The target was the L-2-amino-thiazoline-4-carboxylic acid hydrolase-like protein from Eubacteriales.

Target sequence: MTVHDFIVIYNESFKYIKDKYGAEALKDLWSTISKQWCTHLDGLVKEKGLEGMVEYWDGDDGTLGREQAVYSIKLENGLFTGIMHKCPSVGELVERNREICSGVPDYCDHCMALYAPIAEKYGIKMLWSIEHDSNGVCQGRCKWSAYQTPL

Starting nanobody (VHH), numbered sequentially along the chain: QVQLQESGGGLVQAGSSLRLACAATGSSISDMAVGWYRQAPGKQRGMVAIILKGDKTAYADSVKGRFTISRDNAKNTVYLQMNSLKPEDTATYYCHADGYSGRFSDDFDGDYWGQGTQVTVSS

Predicted starting complex, target first:
């Protein structure tokens, strides 16, 4: 099983669960995955806050470089800003001409669902803006930002 | 604010070269991600090439080895050198700049797009 197979399986699974059991069931699945999958981000944010997010995504062994994402990340004046120029996950689905999980929620909404709960445990607010085409399908460009809130 | 103006498009025969330029005014683009996207009629807009802060570059597979993106910070301009052009490269080419805004409610209002320049490659 390759990374391509994982991306296809995720997309088909999201569609199936949403079509069969509804949007709330899909969001519940993503919440469960966040708890089991995102332990590395959790540890970095717990230890380093916003700098841990930089290390997780853009560090020397950061996930975005390893996944060959085309991205930009900046942390300045307490504001983390990330820009995805070409997502390796959605880009795979688009390149293979797959029917991508669309509507509310869509395929790209899983990123916020996975990562935002981690940040919120430590008082960090995350925001996401996802680019969609005229049919409402996400295209692999997105922005995410984060900042520390008062407790 | 950044304003982007593309130039250098035209009608050429297959195998020819063209150089597109994206001139920016209003603010420096030296620390921005600047890219070229293209859209043919009836097709989705697609990334062609991007140059990031620190001059890291990325290319679509369909143009690797034929196209080169570069930046001239003194002229506040980004270029796309297009060699060995094919009819499949026919499209409107758009310059795009991502200005990292400090805003938390980004909805892509901070994105800057040029008006586009037409490239037509005849067989």
């Amino acid at each position: 099983m390759t990374v391509h197979d994982f991306i296809v399986i995720y997309n088909e699974s999201f569609k199936y669960i949403k079509d069969k059991y509804g949007a709330e069931a899909l969001k519940d699945l993503w919440s469960t995955i966040s708890k089991q999958w995102c332990t590395h981000l959790d540890g970095l944010v717990k230890e380093k806050g916003l700098e841990g997010m930089v290390e997780y995504w853009d560090g020397d062994d950061g996930t975005l470089g390893r996944e060959q994402a085309v991205y930009s990340i900046k942390l300045e004046n307490g504001l983390f800003t990330g820009i995805m120029h070409k997502c390796p996950s959605v880009g795979e689905l688009v390149e293979r001409n797959r029917e991508i999980c669309s509507g509310v929620p869509d395929y790209c909404d899983h990123c916020m669902a996975l990562y935002a709960p981690i940040a919120e445990k430590y008082g960090i607010k995350m925001l996401w803006s996802i680019e969609h085409d005229s049919n409402g399908v996400c295209q692999g460009r997105c922005k995410w930002s984060a900042y520390q809130t008062p407790l | 604010q950044v304003q982007l103006q593309e130039s250098g498009g035209g009608l050429v025969q297959a195998g020819s070269s063209l150089r597109l330029a994206c001139a920016a005014t209003g603010s420096s683009i030296s620390d921005m991600a600047v890219g070229w996207y293209r859209q043919a009629p009836g097709k989705q807009r697609g990334m062609v090439a991007i140059i990031l802060k620190g001059d890291k570059t990325a290319y679509a597979d369909s143009v690797k080895g034929r196209f080169t993106i570069s930046r001239d910070n003194a002229k506040n301009t980004v270029y796309l050198q297009m060699n060995s052009l094919k009819p499949e490269d026919t499209a409107t080419y758009y310059c795009h700049a991502d200005g990292y805004s400090g805003r938390f409610s980004d909805d892509f209002d901070g994105d800057y797009w040029g008006q586009g320049t037409q490239v037509t490659v005849s067989s």

All structures and mutation outcomes here came from computational prediction rather than measurement.

With R103Y in place, the nanobody was predicted to engage the target less well than the starting design did. In the binder's CDR3 loop, R103 had only brushed target L79, and the tyrosine found no stable contact. A positive charge was thus exchanged for a ring with nothing to rest on, although such sparse contacts did not really explain the loss. The starting sequence remained the working design.

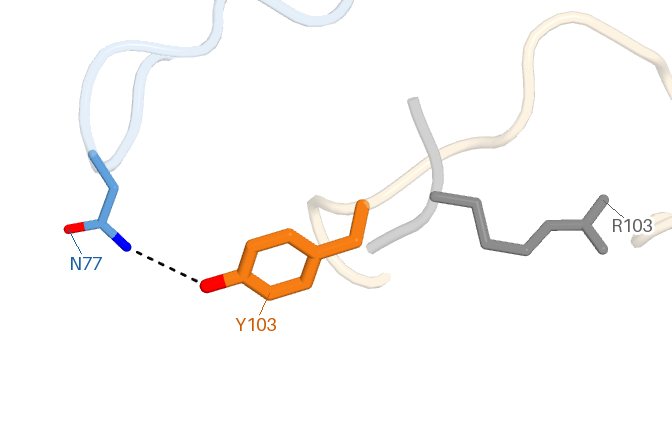
R103Y near target N77, with the old binder overlaid on the new pose, the old side chain in gray, the new one in orange and target residues in blue. These views use one predicted model apiece and draw its polar contacts as dashes; a bond that most other predictions lack is treated as absent in the text.

For the next mutation, Y100F, predicted binding improved relative to the working design. This CDR3 tyrosine had lain against target strand residues S72, K74, T81 and I83 and hydrogen-bonded to the backbone of I73. Phenylalanine gave up that bond but kept the packing and extended it to I73, while binder S105 came to rest against target K143. The patch apparently valued a nonpolar ring more than the hydroxyl. Y100F was carried forward.

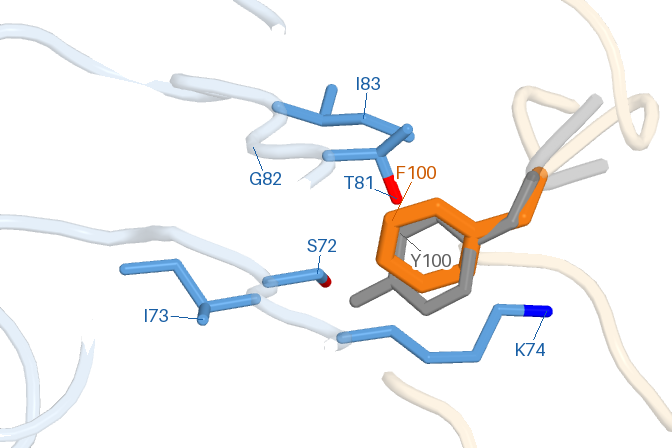
Y100F beside target S72, I73, K74, T81, G82 and I83.

The outcome of L52M, in CDR2, was a loss of predicted binding. Leucine had leaned on target H85, whereas methionine met V70 instead. Binder S105 also lost its backbone hydrogen bond to target S129 and its contact with K143. The longer, more flexible side chain may have changed how the binder sat, with effects reaching CDR3. Leucine stayed.

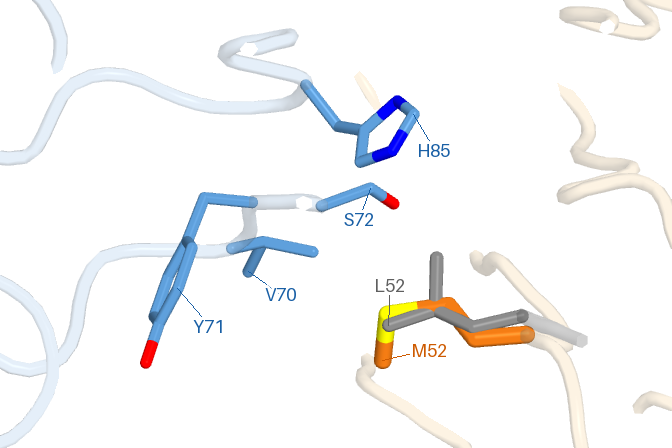
L52M with target V70, Y71, S72 and H85.

The G99K variant underperformed the working design in modelled binding. This CDR3 glycine had grazed target I83. Lysine made no lasting contact, and binder S105 slipped off target K143. Burying a charge without a partner is costly, and glycine allows backbone angles that other residues resist, so either factor could have contributed. The mutation was dropped.

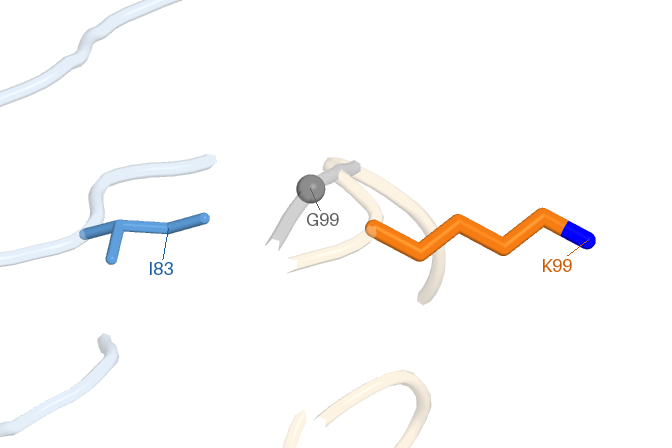
G99K near target I83.

As I read the prediction, D107N was a loss for binding. The backbone of this CDR3 aspartate had hydrogen-bonded to target S129, but asparagine only skimmed S129 and K143. A close approach between two acids, binder D111 and target E131, also disappeared, evidently without making up the difference. Even a side chain of nearly identical shape could apparently disturb a backbone bond, and D107 was retained.

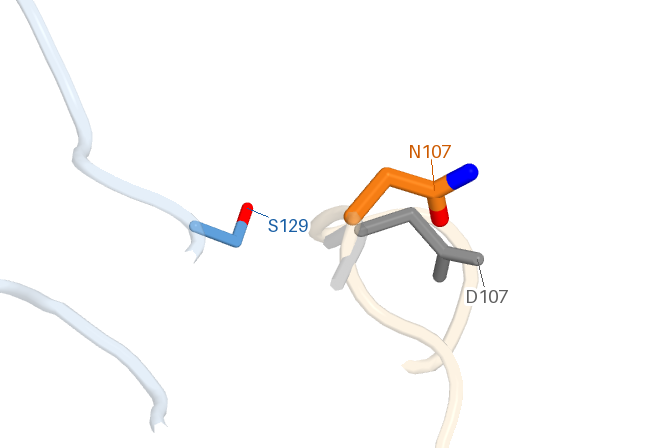
D107N next to target S129.

As for A58F, the binder was predicted to hold the target more tightly. Both the old alanine and the new phenylalanine at this CDR2 position rested on target V70. The partner was the same, but a ring offers a valine far more nonpolar surface than a methyl group does. That plausibly outweighed the lost contact between binder S105 and target K143. The working design became Y100F+A58F.

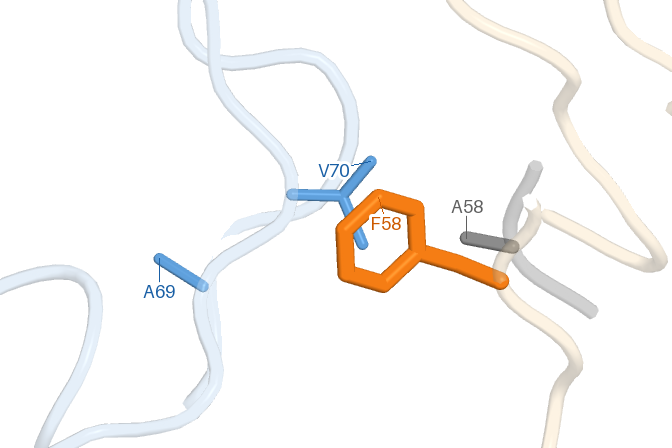
A58F beside target A69 and V70.

With L52M in place on this new background, predicted engagement was far worse than for the working design. Here leucine had made only glancing contact with target Y71, S72 and H85, yet the methionine variant could not be placed on the target with confidence. There were therefore no reliable new contacts to interpret. Methionine had now fared poorly on both backgrounds and was again discarded.

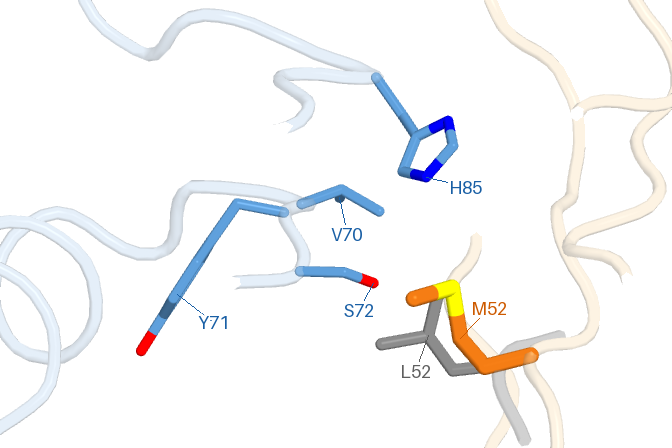
L52M on the Y100F+A58F background, with target V70, Y71, S72 and H85.

The next step was G110D, and computed binding weakened sharply. Glycine and aspartate at this CDR3 position both lay just within reach of target K143. An acid near a lysine might suggest a salt bridge, but none appeared, and the contacts did not explain so large a drop. Perhaps the loop needed glycine's flexibility, or tolerated no further charge between binder D109 and D111. G110 was kept.

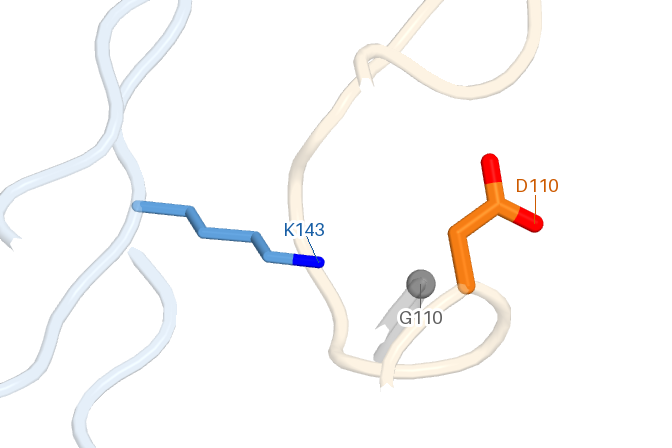
G110D near target K143.

F104Y brought no real change in predicted binding. The CDR3 phenylalanine had spread across target L79, K125, M126, L127, S145, A146 and Y147. Tyrosine kept the packing against L79, L127 and Y147 and made a backbone hydrogen bond to S145. The narrower footprint and the bond may have offset each other, and the working design stayed as it was.

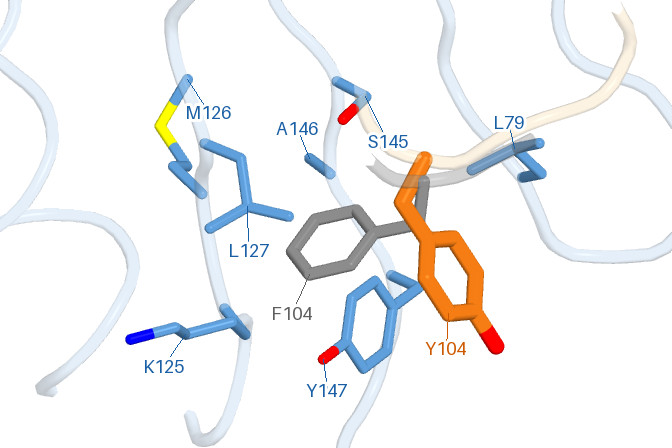
F104Y among target L79, K125, M126, L127, S145, A146 and Y147.

The G99D variant's modelled binding fell short of the working design's. Glycine had been in faint contact with target I83 and K143, and aspartate kept only the touch on I83. Further along CDR3, F104 lost its packing against target Y147, and D106 lost its backbone hydrogen bond to target S129. Since both charges had now cost predicted binding at position 99, limited room or a need for glycine's backbone freedom seemed likelier than a preference for either sign. Glycine remained.

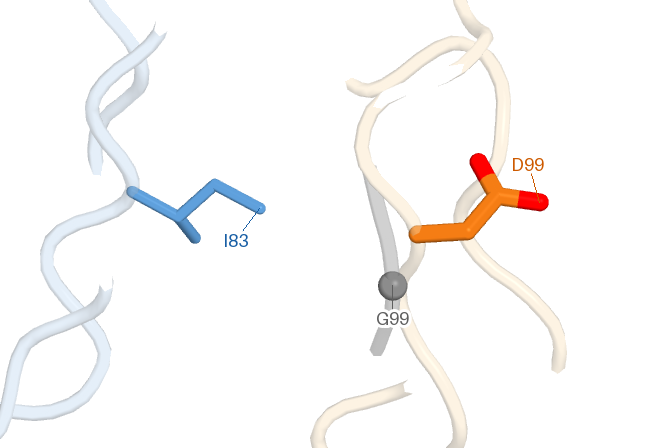
G99D near target I83.

I read L52N as a large loss for predicted binding. Leucine's light contacts with target Y71, S72 and H85 gave way to a complex with no dependable arrangement. Asparagine is close to leucine in size but polar, while methionine is nonpolar but unbranched. Together they suggested that both shape and hydrophobicity mattered here, possibly for supporting the binder's own loops. L52N was set aside.

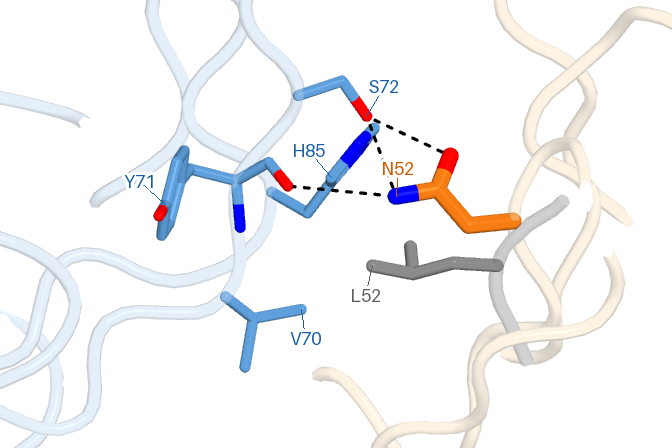
L52N with target V70, Y71, S72 and H85.

In the case of F58L, the binder was expected to hold the target much more loosely. Phenylalanine had covered target V70, but with leucine the prediction no longer settled on a trustworthy binding position. Both alanine and leucine had thus fared worse than phenylalanine, which suggested that the ring's reach or flat face counted for more than nonpolar character alone. F58 stayed.

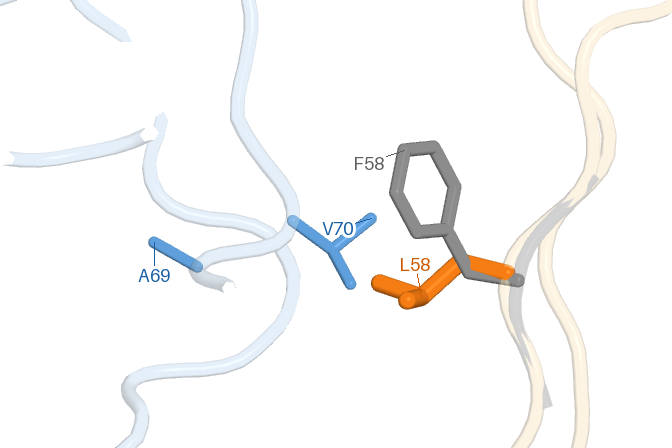
F58L beside target A69 and V70, with the variant overlaid on the earlier design's pose.

With G102R in place, the target was predicted to be engaged about as well as by the working design. Glycine and arginine alike only brushed target L79. Unlike G99 and G110, this CDR3 glycine could give way to a charged residue at no evident cost, perhaps because the side chain could point into solvent. With nothing gained, the mutation was not carried forward.

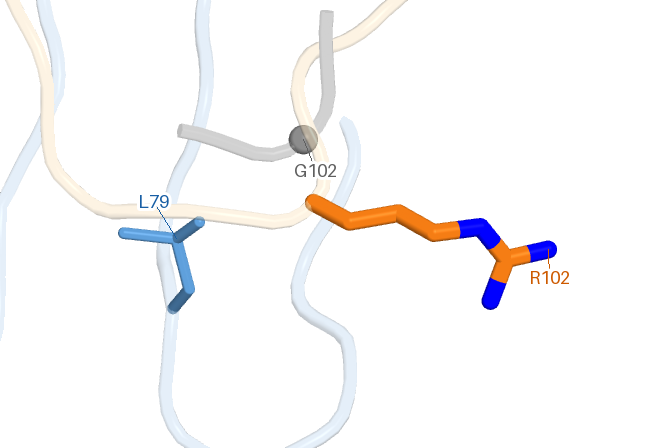
G102R near target L79.

For D106P, computed binding improved relative to the working design. The CDR3 aspartate had touched target L127 and made a backbone hydrogen bond to S129. Proline lost that bond but nestled against target L127, W128, S129, K143 and W144. In addition, binder F104 reached target L151, and binder D107 gained a backbone hydrogen bond to target K143. Proline's nonpolar ring restricts the backbone, so it may have both fitted these strands and held the loop in a suitable shape. The working design became Y100F+A58F+D106P.

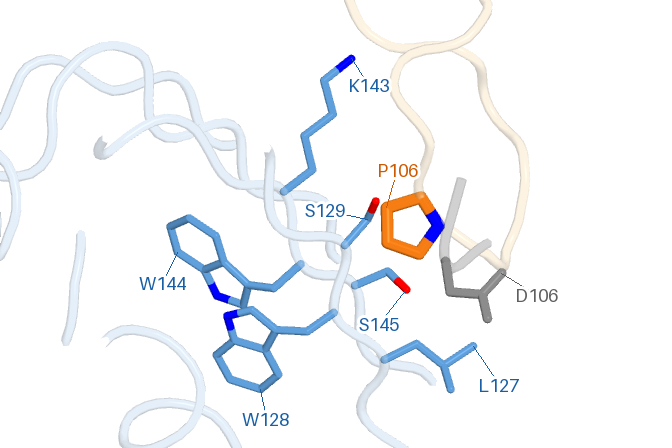
D106P with target L127, W128, S129, K143, W144 and S145, the old binder overlaid on the new pose.

The outcome of F100W was a loss of predicted binding. Tryptophan met the same target residues as phenylalanine, namely S72, I73, K74, T81 and I83, so the differences lay elsewhere. Binder Y37 gained contact with target R141, and binder L52 with target H85, but binder A33 left H85 and binder D98 lost its salt bridge to R141. The larger ring may have nudged the whole binder out of register. F100 was retained.

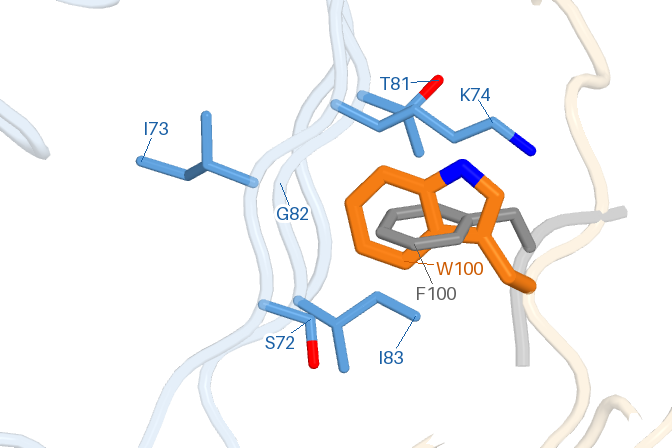
F100W beside target S72, I73, K74, T81, G82 and I83.

The F104Y variant, now made alongside P106, paralleled the working design in modelled binding. Phenylalanine had lain against target Y147 and L151, with a backbone hydrogen bond to S145. Tyrosine preserved all of this and added contact with target L79. The hydroxyl again appeared to be tolerated without being useful, and the mutation was not adopted.

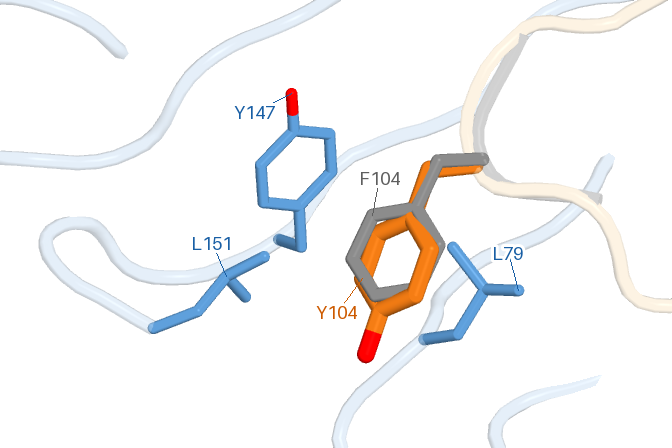
F104Y with target L79, Y147 and L151.

To my eye, F104L was a non-event for predicted binding. Leucine kept the backbone bond to target S145 and the contact with Y147, while trading L151 for L79. Binder I50 also lost touch with target V70. An aromatic ring thus seemed dispensable at position 104, where each residue tried could supply the backbone bond and some nonpolar bulk. The working design was unchanged.

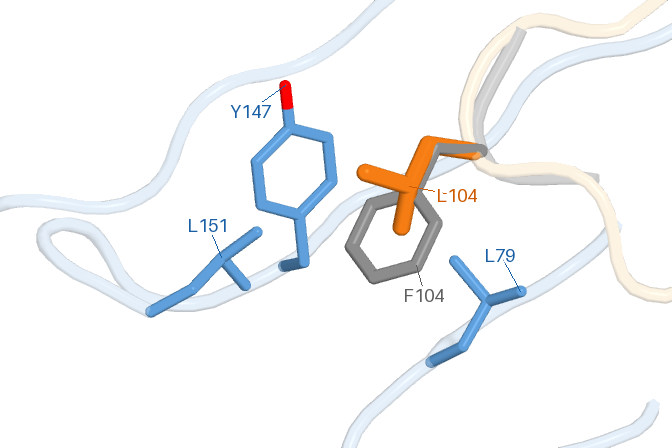
F104L with target L79, Y147 and L151.

The best design overall was A58F+Y100F+D106P. It was predicted to bind far better than the starting nanobody, and its interface was modelled with confidence.

Final sequence: QVQLQESGGGLVQAGSSLRLACAATGSSISDMAVGWYRQAPGKQRGMVAIILKGDKTFYADSVKGRFTISRDNAKNTVYLQMNSLKPEDTATYYCHADGFSGRFSPDFDGDYWGQGTQVTVSS

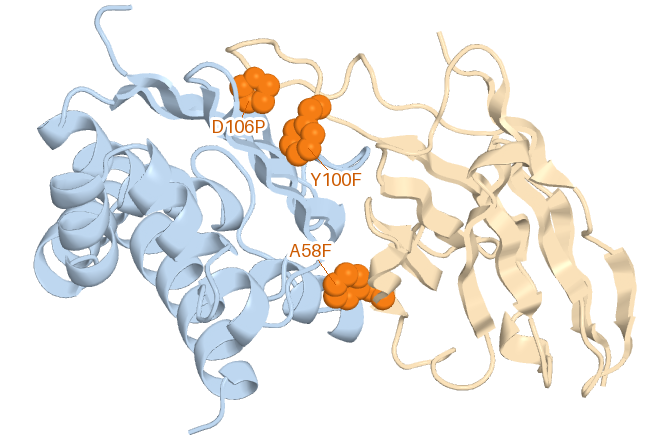
The whole final complex, with the target in pale blue, the binder in pale orange and the side chains changed by A58F+Y100F+D106P as orange spheres.

Taken together, the predictions favored a binder that laid well-fitted nonpolar side chains across the target's strands, mainly from CDR3. At binder position 100, phenylalanine suited the patch of target S72, I73, K74, T81 and I83 better than tyrosine or tryptophan. At 106, proline was preferred to aspartate against target L127 to S129, K143 and W144. In CDR2, the predictions favored phenylalanine at 58, over target V70, and leucine at 52 despite its light contacts. Position 104, beside target Y147, accepted phenylalanine, tyrosine or leucine about equally.

Other parts of the final interface were never mutated, so their preferences remained untested. Binder F108 lay across target S129 to E131 and R141 to K143, binder A33 and I50 met target H85, and binder M47 met target K86. Acidic side chains answered the target's basic patch, with binder D98 bridging to R141 and K143 and binder D111 to R141. Binder H96 and Q44 added hydrogen bonds to target R141 and D133, respectively.

The predictions argued against methionine or asparagine at binder position 52, a smaller side chain at 58, tyrosine at 103, asparagine at 107, and charged replacements for the glycines at 99 and 110. Several of these positions scarcely met the target, so light contact was no guarantee that a residue could be changed freely. What the predictions favored was closer nonpolar packing at 58, 100 and 106, with the surrounding loop residues preserved.